# Fitting an antibody to a DUF2635 helix

Arginine poses a double problem for a binder: its charged tip needs polar partners, while its long stem can pack against hydrocarbon. The site on this target, a DUF2635 domain-containing protein from Enterobacteriaceae, set arginines beside hydrophobic residues on a short helix.

Target sequence: MKKHIKPAREGLNVRKPDGLHLSPAGETTTVTAFWLRRQAQGDVVITTIQPATENTLAESRPARLVKEK

Starting antibody Fv: VH: QVQLVQSGAEVKKPGASVKVSCKASGYTYTISAMHWVRQAPGQGLEWMGEITSYEGETNYNEKFNTRVTMTRDTSTSTVYMELSSLRSEDTAVYYCVLALIKLGGLILYYWGQGTTVTVSS VL: DIQLTQSPSFLSASVGDRVTITCSASTSIRDVEWYQQKPGKAPKLLIYTTSKLESGVPSRFSGSGSGTEFTLTISSLQPEDFATYYCHQADGDVVTFGQGTKLEIK

HC and LC denote the antibody's heavy and light chains, each numbered sequentially. All structures and outcomes here were predicted computationally, without experimental checks. Each candidate was built from, and compared with, the best design so far, called the incumbent.

## The CDR3 loops and HC CDR2

The first candidate combined HC L to I at position 106 with LC D to Q at position 91. HC L106 had rested against target R37, while LC D91 formed salt bridges with target R15 and R38. The predicted effect was weaker binding. No reliable pose emerged, and the starting design stayed. Removing a negative charge beside arginines was a plausible cause, though neither substitution was tested alone.

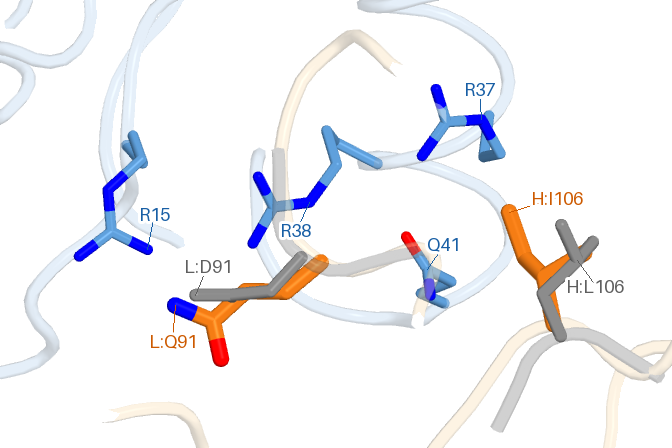
LC D91Q and HC L106I on the earlier pose near target R15, R37 and R38, with old side chains gray, new ones orange and target residues blue. The close-ups each come from a single predicted structure, whose polar contacts are dashed; the text follows the consensus of the predictions, so the two can differ.

Next, the binder was altered by HC N to L at position 59 and HC L to M at position 106. The old residues had touched target A33 and F34, and target R37, respectively. The predicted grip loosened, and the pair was dropped. Leucine might seem suited to such hydrophobic neighbours, but without a dependable pose the contacts offered no explanation.

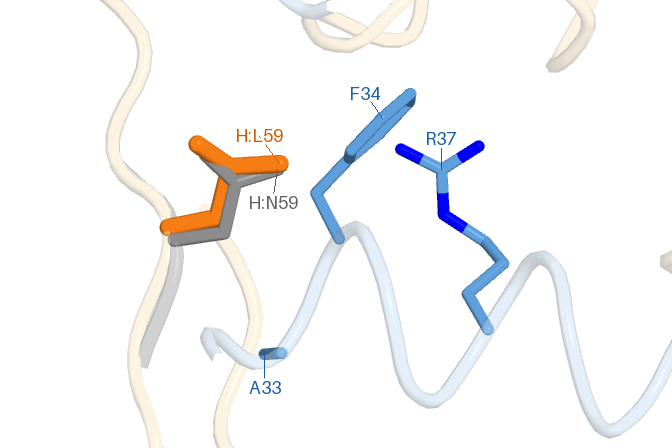
HC N59L on the earlier pose, with target A33, F34 and R37.

HC E to F at position 55 came with LC A to D at position 90. HC E55 had lain against target L36, and the backbone of LC A90 hydrogen-bonded to target R37. Here the substitutions lowered predicted binding and were discarded. The complex could not be modelled reliably. Although aspartate complements arginine in charge, it may not have fitted where the backbone was already the partner.

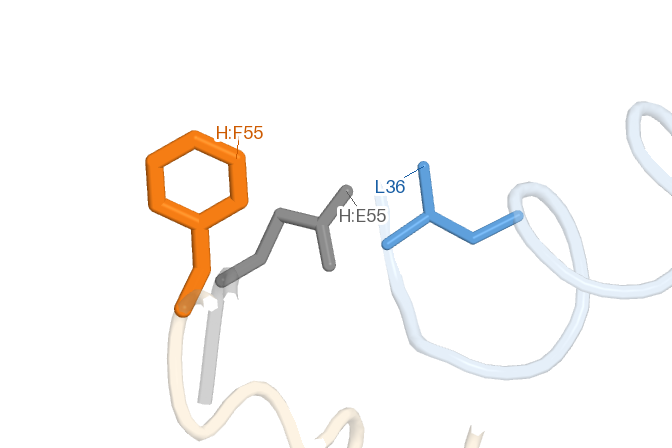
HC E55F on the earlier pose, with target L36.

## The LC loops and their HC neighbours

Another candidate carried LC S to N at position 28 and LC A to P at position 90. The old residues had made backbone hydrogen bonds to target R15 and R37, respectively. In this variant, the modelled interaction was weakened, so the incumbent stood. The pose was uncertain, but proline restricts the backbone and could have disturbed the bond to R37.

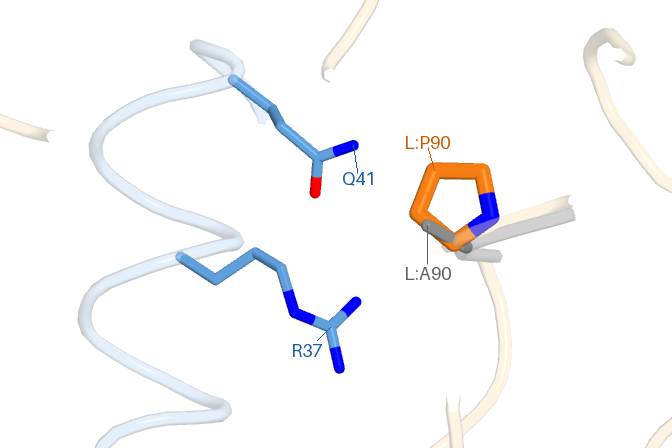
LC A90P on the earlier pose, with target R37 and Q41.

HC G to Q at position 104 was paired with LC A to Y at position 90. The glycine's backbone had bonded to target Q41, and the alanine's to target R37. Binding was expected to get weaker, and neither substitution was kept. Again no trustworthy pose appeared. Tyrosine may have crowded LC position 90, although the glutamine could also have been responsible.

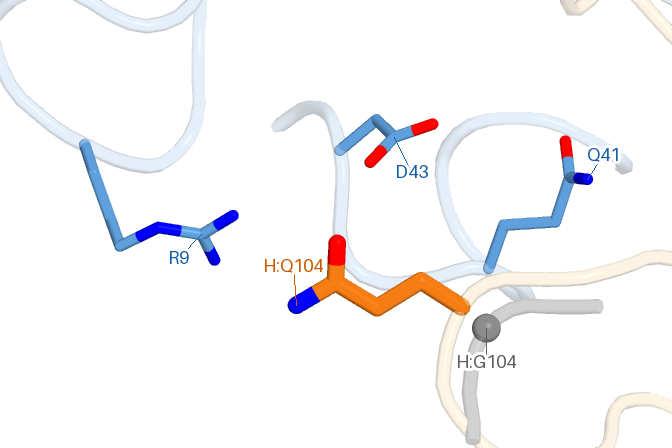
HC G104Q on the earlier pose, with target R9, Q41 and D43.

The binder was then given HC I to N at position 107 and LC D to Y at position 93. HC I107 had no lasting target contact, whereas LC D93 touched target P17 and F34 and bonded to R37 through its backbone. The computed grip slackened, and the candidate was set aside. With no settled pose, lost hydrophobic character in the HC and lost charge in the LC both remained possible causes.

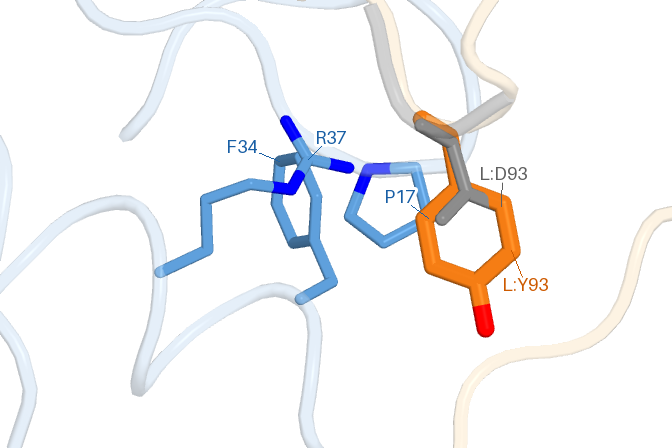
LC D93Y on the earlier pose, with target P17, F34 and R37.

HC S to Y at position 32 accompanied LC R to Q at position 30. The serine had no persistent contact. The arginine formed a salt bridge with target D43, but also sat near the like charges of target R9 and R38. This pair reduced predicted binding and was not retained. No convincing pose was found. Losing the salt bridge may have outweighed any relief from repulsion, or the tyrosine may have been too bulky.

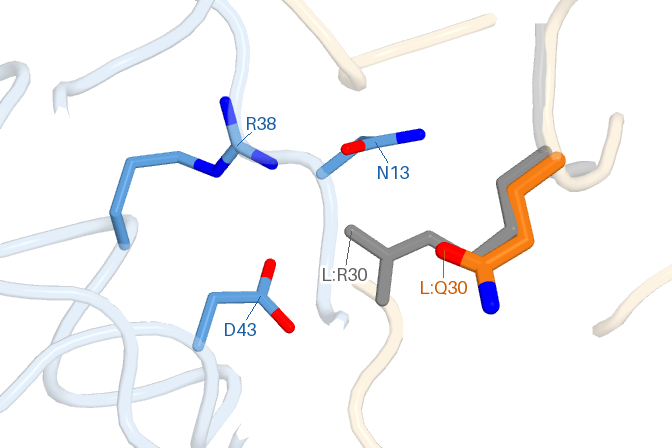
LC R30Q on the earlier pose, with target N13, R38 and D43.

## HC CDR3 and the surrounding loops

The next candidate combined HC A to Q at position 99 with HC G to P at position 104. A99 had made no regular target contact, while the G104 backbone bonded to target Q41. In this variant, the predicted interaction was greatly strengthened, and it became the incumbent.

HC Q99 hydrogen-bonded to target R37 and the backbone of target A33, and also lay against R37. HC P104 only grazed target A40. The pose shifted, with HC E55 leaving target L36 for a salt bridge with target K3. Glutamine's reach and its ability to both donate and accept hydrogen bonds plausibly helped, while proline may have stiffened the loop. Their contributions could not be separated.

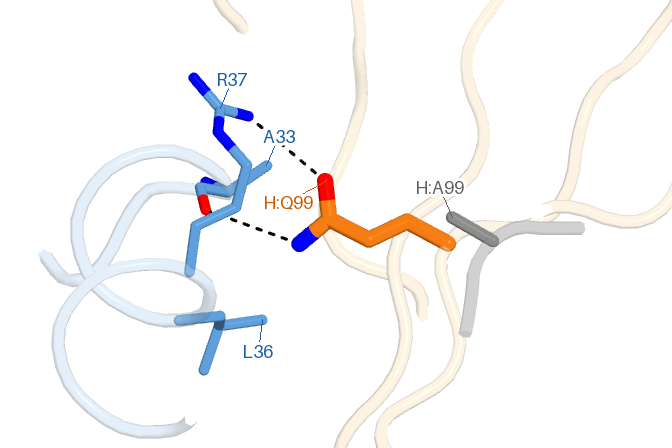
HC A99Q with target A33, L36 and R37, the old binder laid onto the new pose.

HC L to I at position 106 returned, now with HC I to L at position 107. In the incumbent, L106 had no stable contact, and I107 leaned on target R37 and A40. The predicted effect was stronger binding, and both substitutions were carried forward.

HC L107 kept those partners, and I106 remained out of steady contact. As the pose moved, LC R30 switched its hydrogen bond to the backbone of target Q41, and HC E55 lost its bridge to target K3. Moving the side-chain branch points may have improved the loop's fit. Isoleucine at 106, seen in the first candidate, was evidently acceptable in this setting.

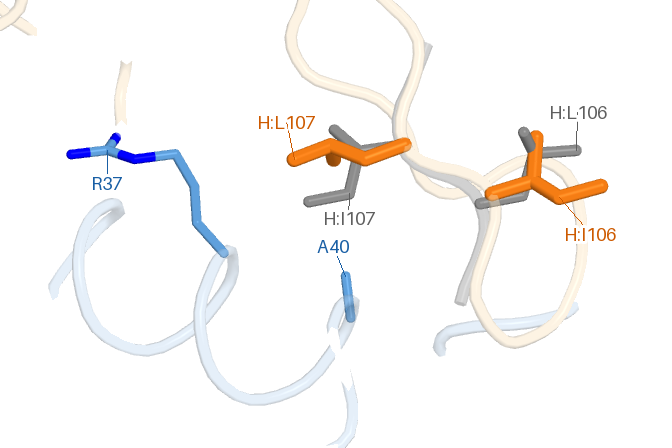
HC I107L and L106I with target R37 and A40, the old binder laid onto the new pose.

The binder next received HC S to R at position 32 and LC D to P at position 31. The serine had only brushed target L36, and the aspartate had no consistent contact. The modelled grip loosened sharply, and the pair was rejected. No reliable pose remained. Arginine, like the earlier tyrosine, may have been too large for HC position 32, or proline may have distorted LC CDR1.

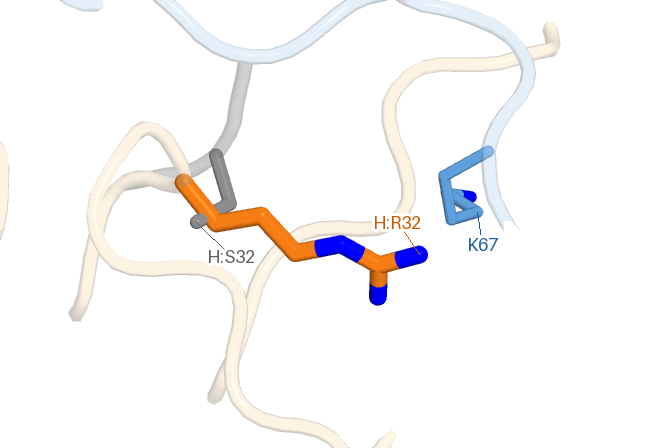
HC S32R on the earlier pose, with target K67.

HC Y to D at position 54 was tried with HC L to P at position 103. Neither old residue had held a steady target contact. Here the substitutions raised predicted binding, giving a new incumbent.

HC D54 still had no lasting partner, and P103 just reached target A40. In the shifted pose, HC E55 regained its bridge to target K3, and HC I101 settled against target L36 and R37. HC Q99 lost its bond to target A33 and its packing on R37, but kept its hydrogen bond to that arginine. The benefit was probably indirect, perhaps through loop shape or added negative charge facing a basic target.

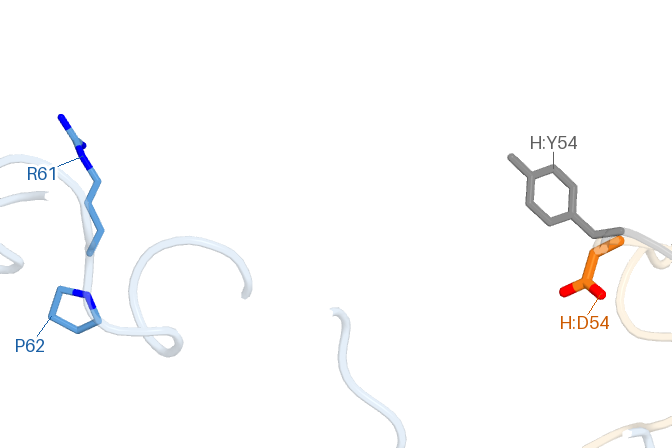
HC Y54D with target R61 and P62.

## LC CDR3 and the nearby loops

HC K to I at position 102 was combined with LC A to S at position 90. The lysine had skimmed target A40, while the alanine touched target R37 and bonded to it through the backbone. In this variant, the computed interaction was essentially preserved, and the incumbent stayed. Both new residues repeated the old contacts, and HC P103 packed more closely against target A40. Serine was apparently small enough for LC position 90.

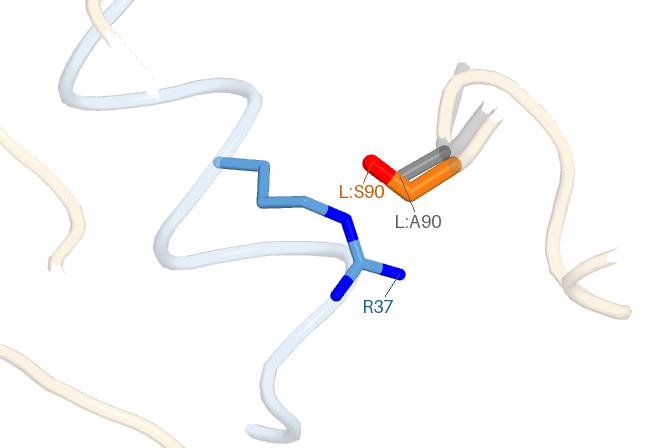
LC A90S with target R37.

LC A to S at position 90 was then paired with LC D to S at position 31. A90 had its contacts with target R37, and D31 had no regular partner. Binding was expected to be neither stronger nor weaker, so nothing was adopted. LC S90 again held R37, and S31 stayed out of steady contact. The charge at LC position 31 therefore seemed dispensable.

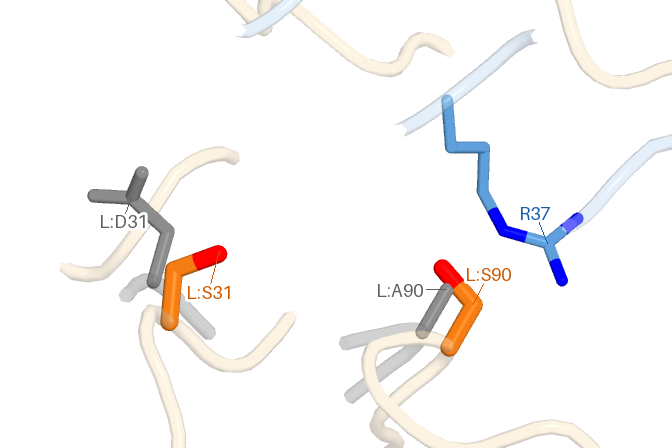
LC A90S and D31S with target R37.

The binder was altered by HC G to D at position 105 and LC D to S at position 93. G105 had shared a backbone-to-backbone hydrogen bond with target A40, and D93 rested on target P17. The predicted grip weakened, and the pair was discarded. LC S93 still touched P17, but HC D105 lost the hydrogen bond and only grazed target A40 and K69. That bond may have required glycine's conformational freedom, though the lost LC charge could also have mattered.

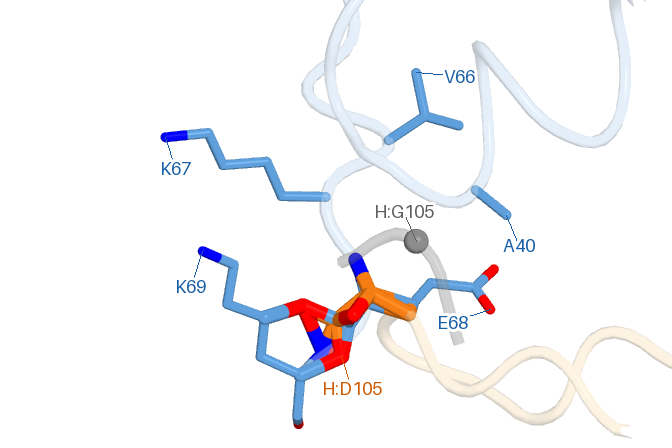
HC G105D with target A40, K67 and K69, the old binder laid onto the new pose.

HC T to Q at position 58 came with LC D to I at position 93. The threonine had lightly touched target T32, and the aspartate lay against target P17. Here predicted binding fell steeply, and the incumbent remained. Both new residues kept those contacts, but HC G105 lost its bond to target A40, and HC I101 moved from target R37 to A40. HC Q99 regained its packing on R37. The cost may thus have arisen through changes elsewhere in the interface.

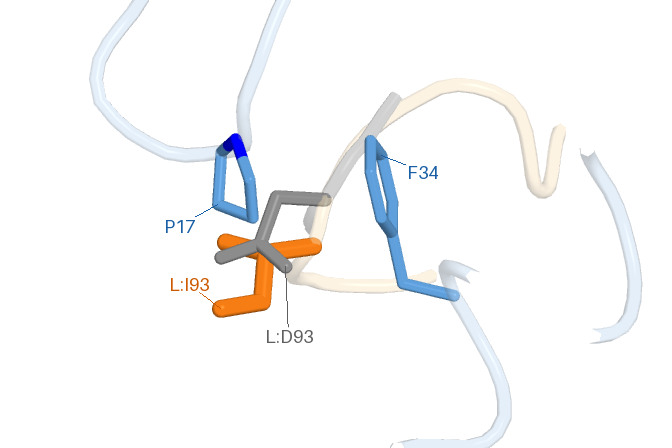
LC D93I with target P17 and F34.

## The interface as a whole

The best design carried six HC substitutions: Y to D at position 54, A to Q at 99, L to P at 103, G to P at 104, L to I at 106 and I to L at 107. Its interface was confidently modelled, and its predicted binding far exceeded that of the start.

Final sequences: VH: QVQLVQSGAEVKKPGASVKVSCKASGYTYTISAMHWVRQAPGQGLEWMGEITSDEGETNYNEKFNTRVTMTRDTSTSTVYMELSSLRSEDTAVYYCVLQLIKPPGILLYYWGQGTTVTVSS VL: DIQLTQSPSFLSASVGDRVTITCSASTSIRDVEWYQQKPGKAPKLLIYTTSKLESGVPSRFSGSGSGTEFTLTISSLQPEDFATYYCHQADGDVVTFGQGTKLEIK

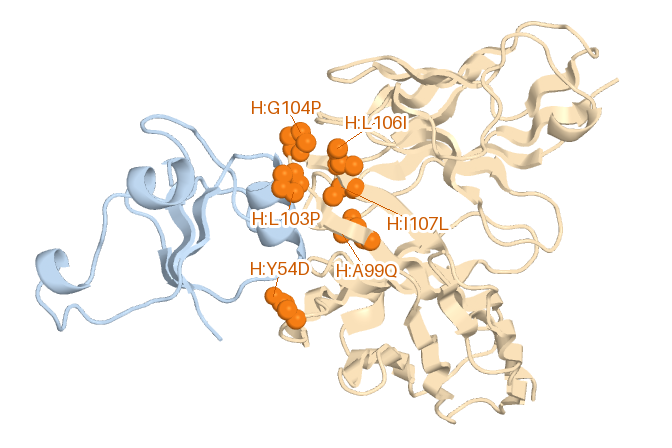
The final complex, with the target pale blue, the binder pale orange and side chains that differ from the start as orange spheres.

The predictions favored surrounding target R37 with complementary chemistry: an acid at HC E50, an amide at HC Q99, the backbone of LC A90, and aliphatic side chains at HC I101 and L107. HC I31, T52 and I101 covered target L36, while HC E57 lay along target T30 to T32. Around this core, opposite charges paired HC E55 with target K3, LC D91 with target R38, and LC R30 with target D43.

The predictions also favored alanine or serine at LC position 90, glycine at HC position 105, and the prolines at HC positions 103 and 104 in the combinations tried. The changes to avoid were enlarging HC S32, placing aspartate, proline or tyrosine at LC position 90, and removing the charges of LC R30, D91 or D93. Because every candidate carried a pair of substitutions, these cautions remained inferences.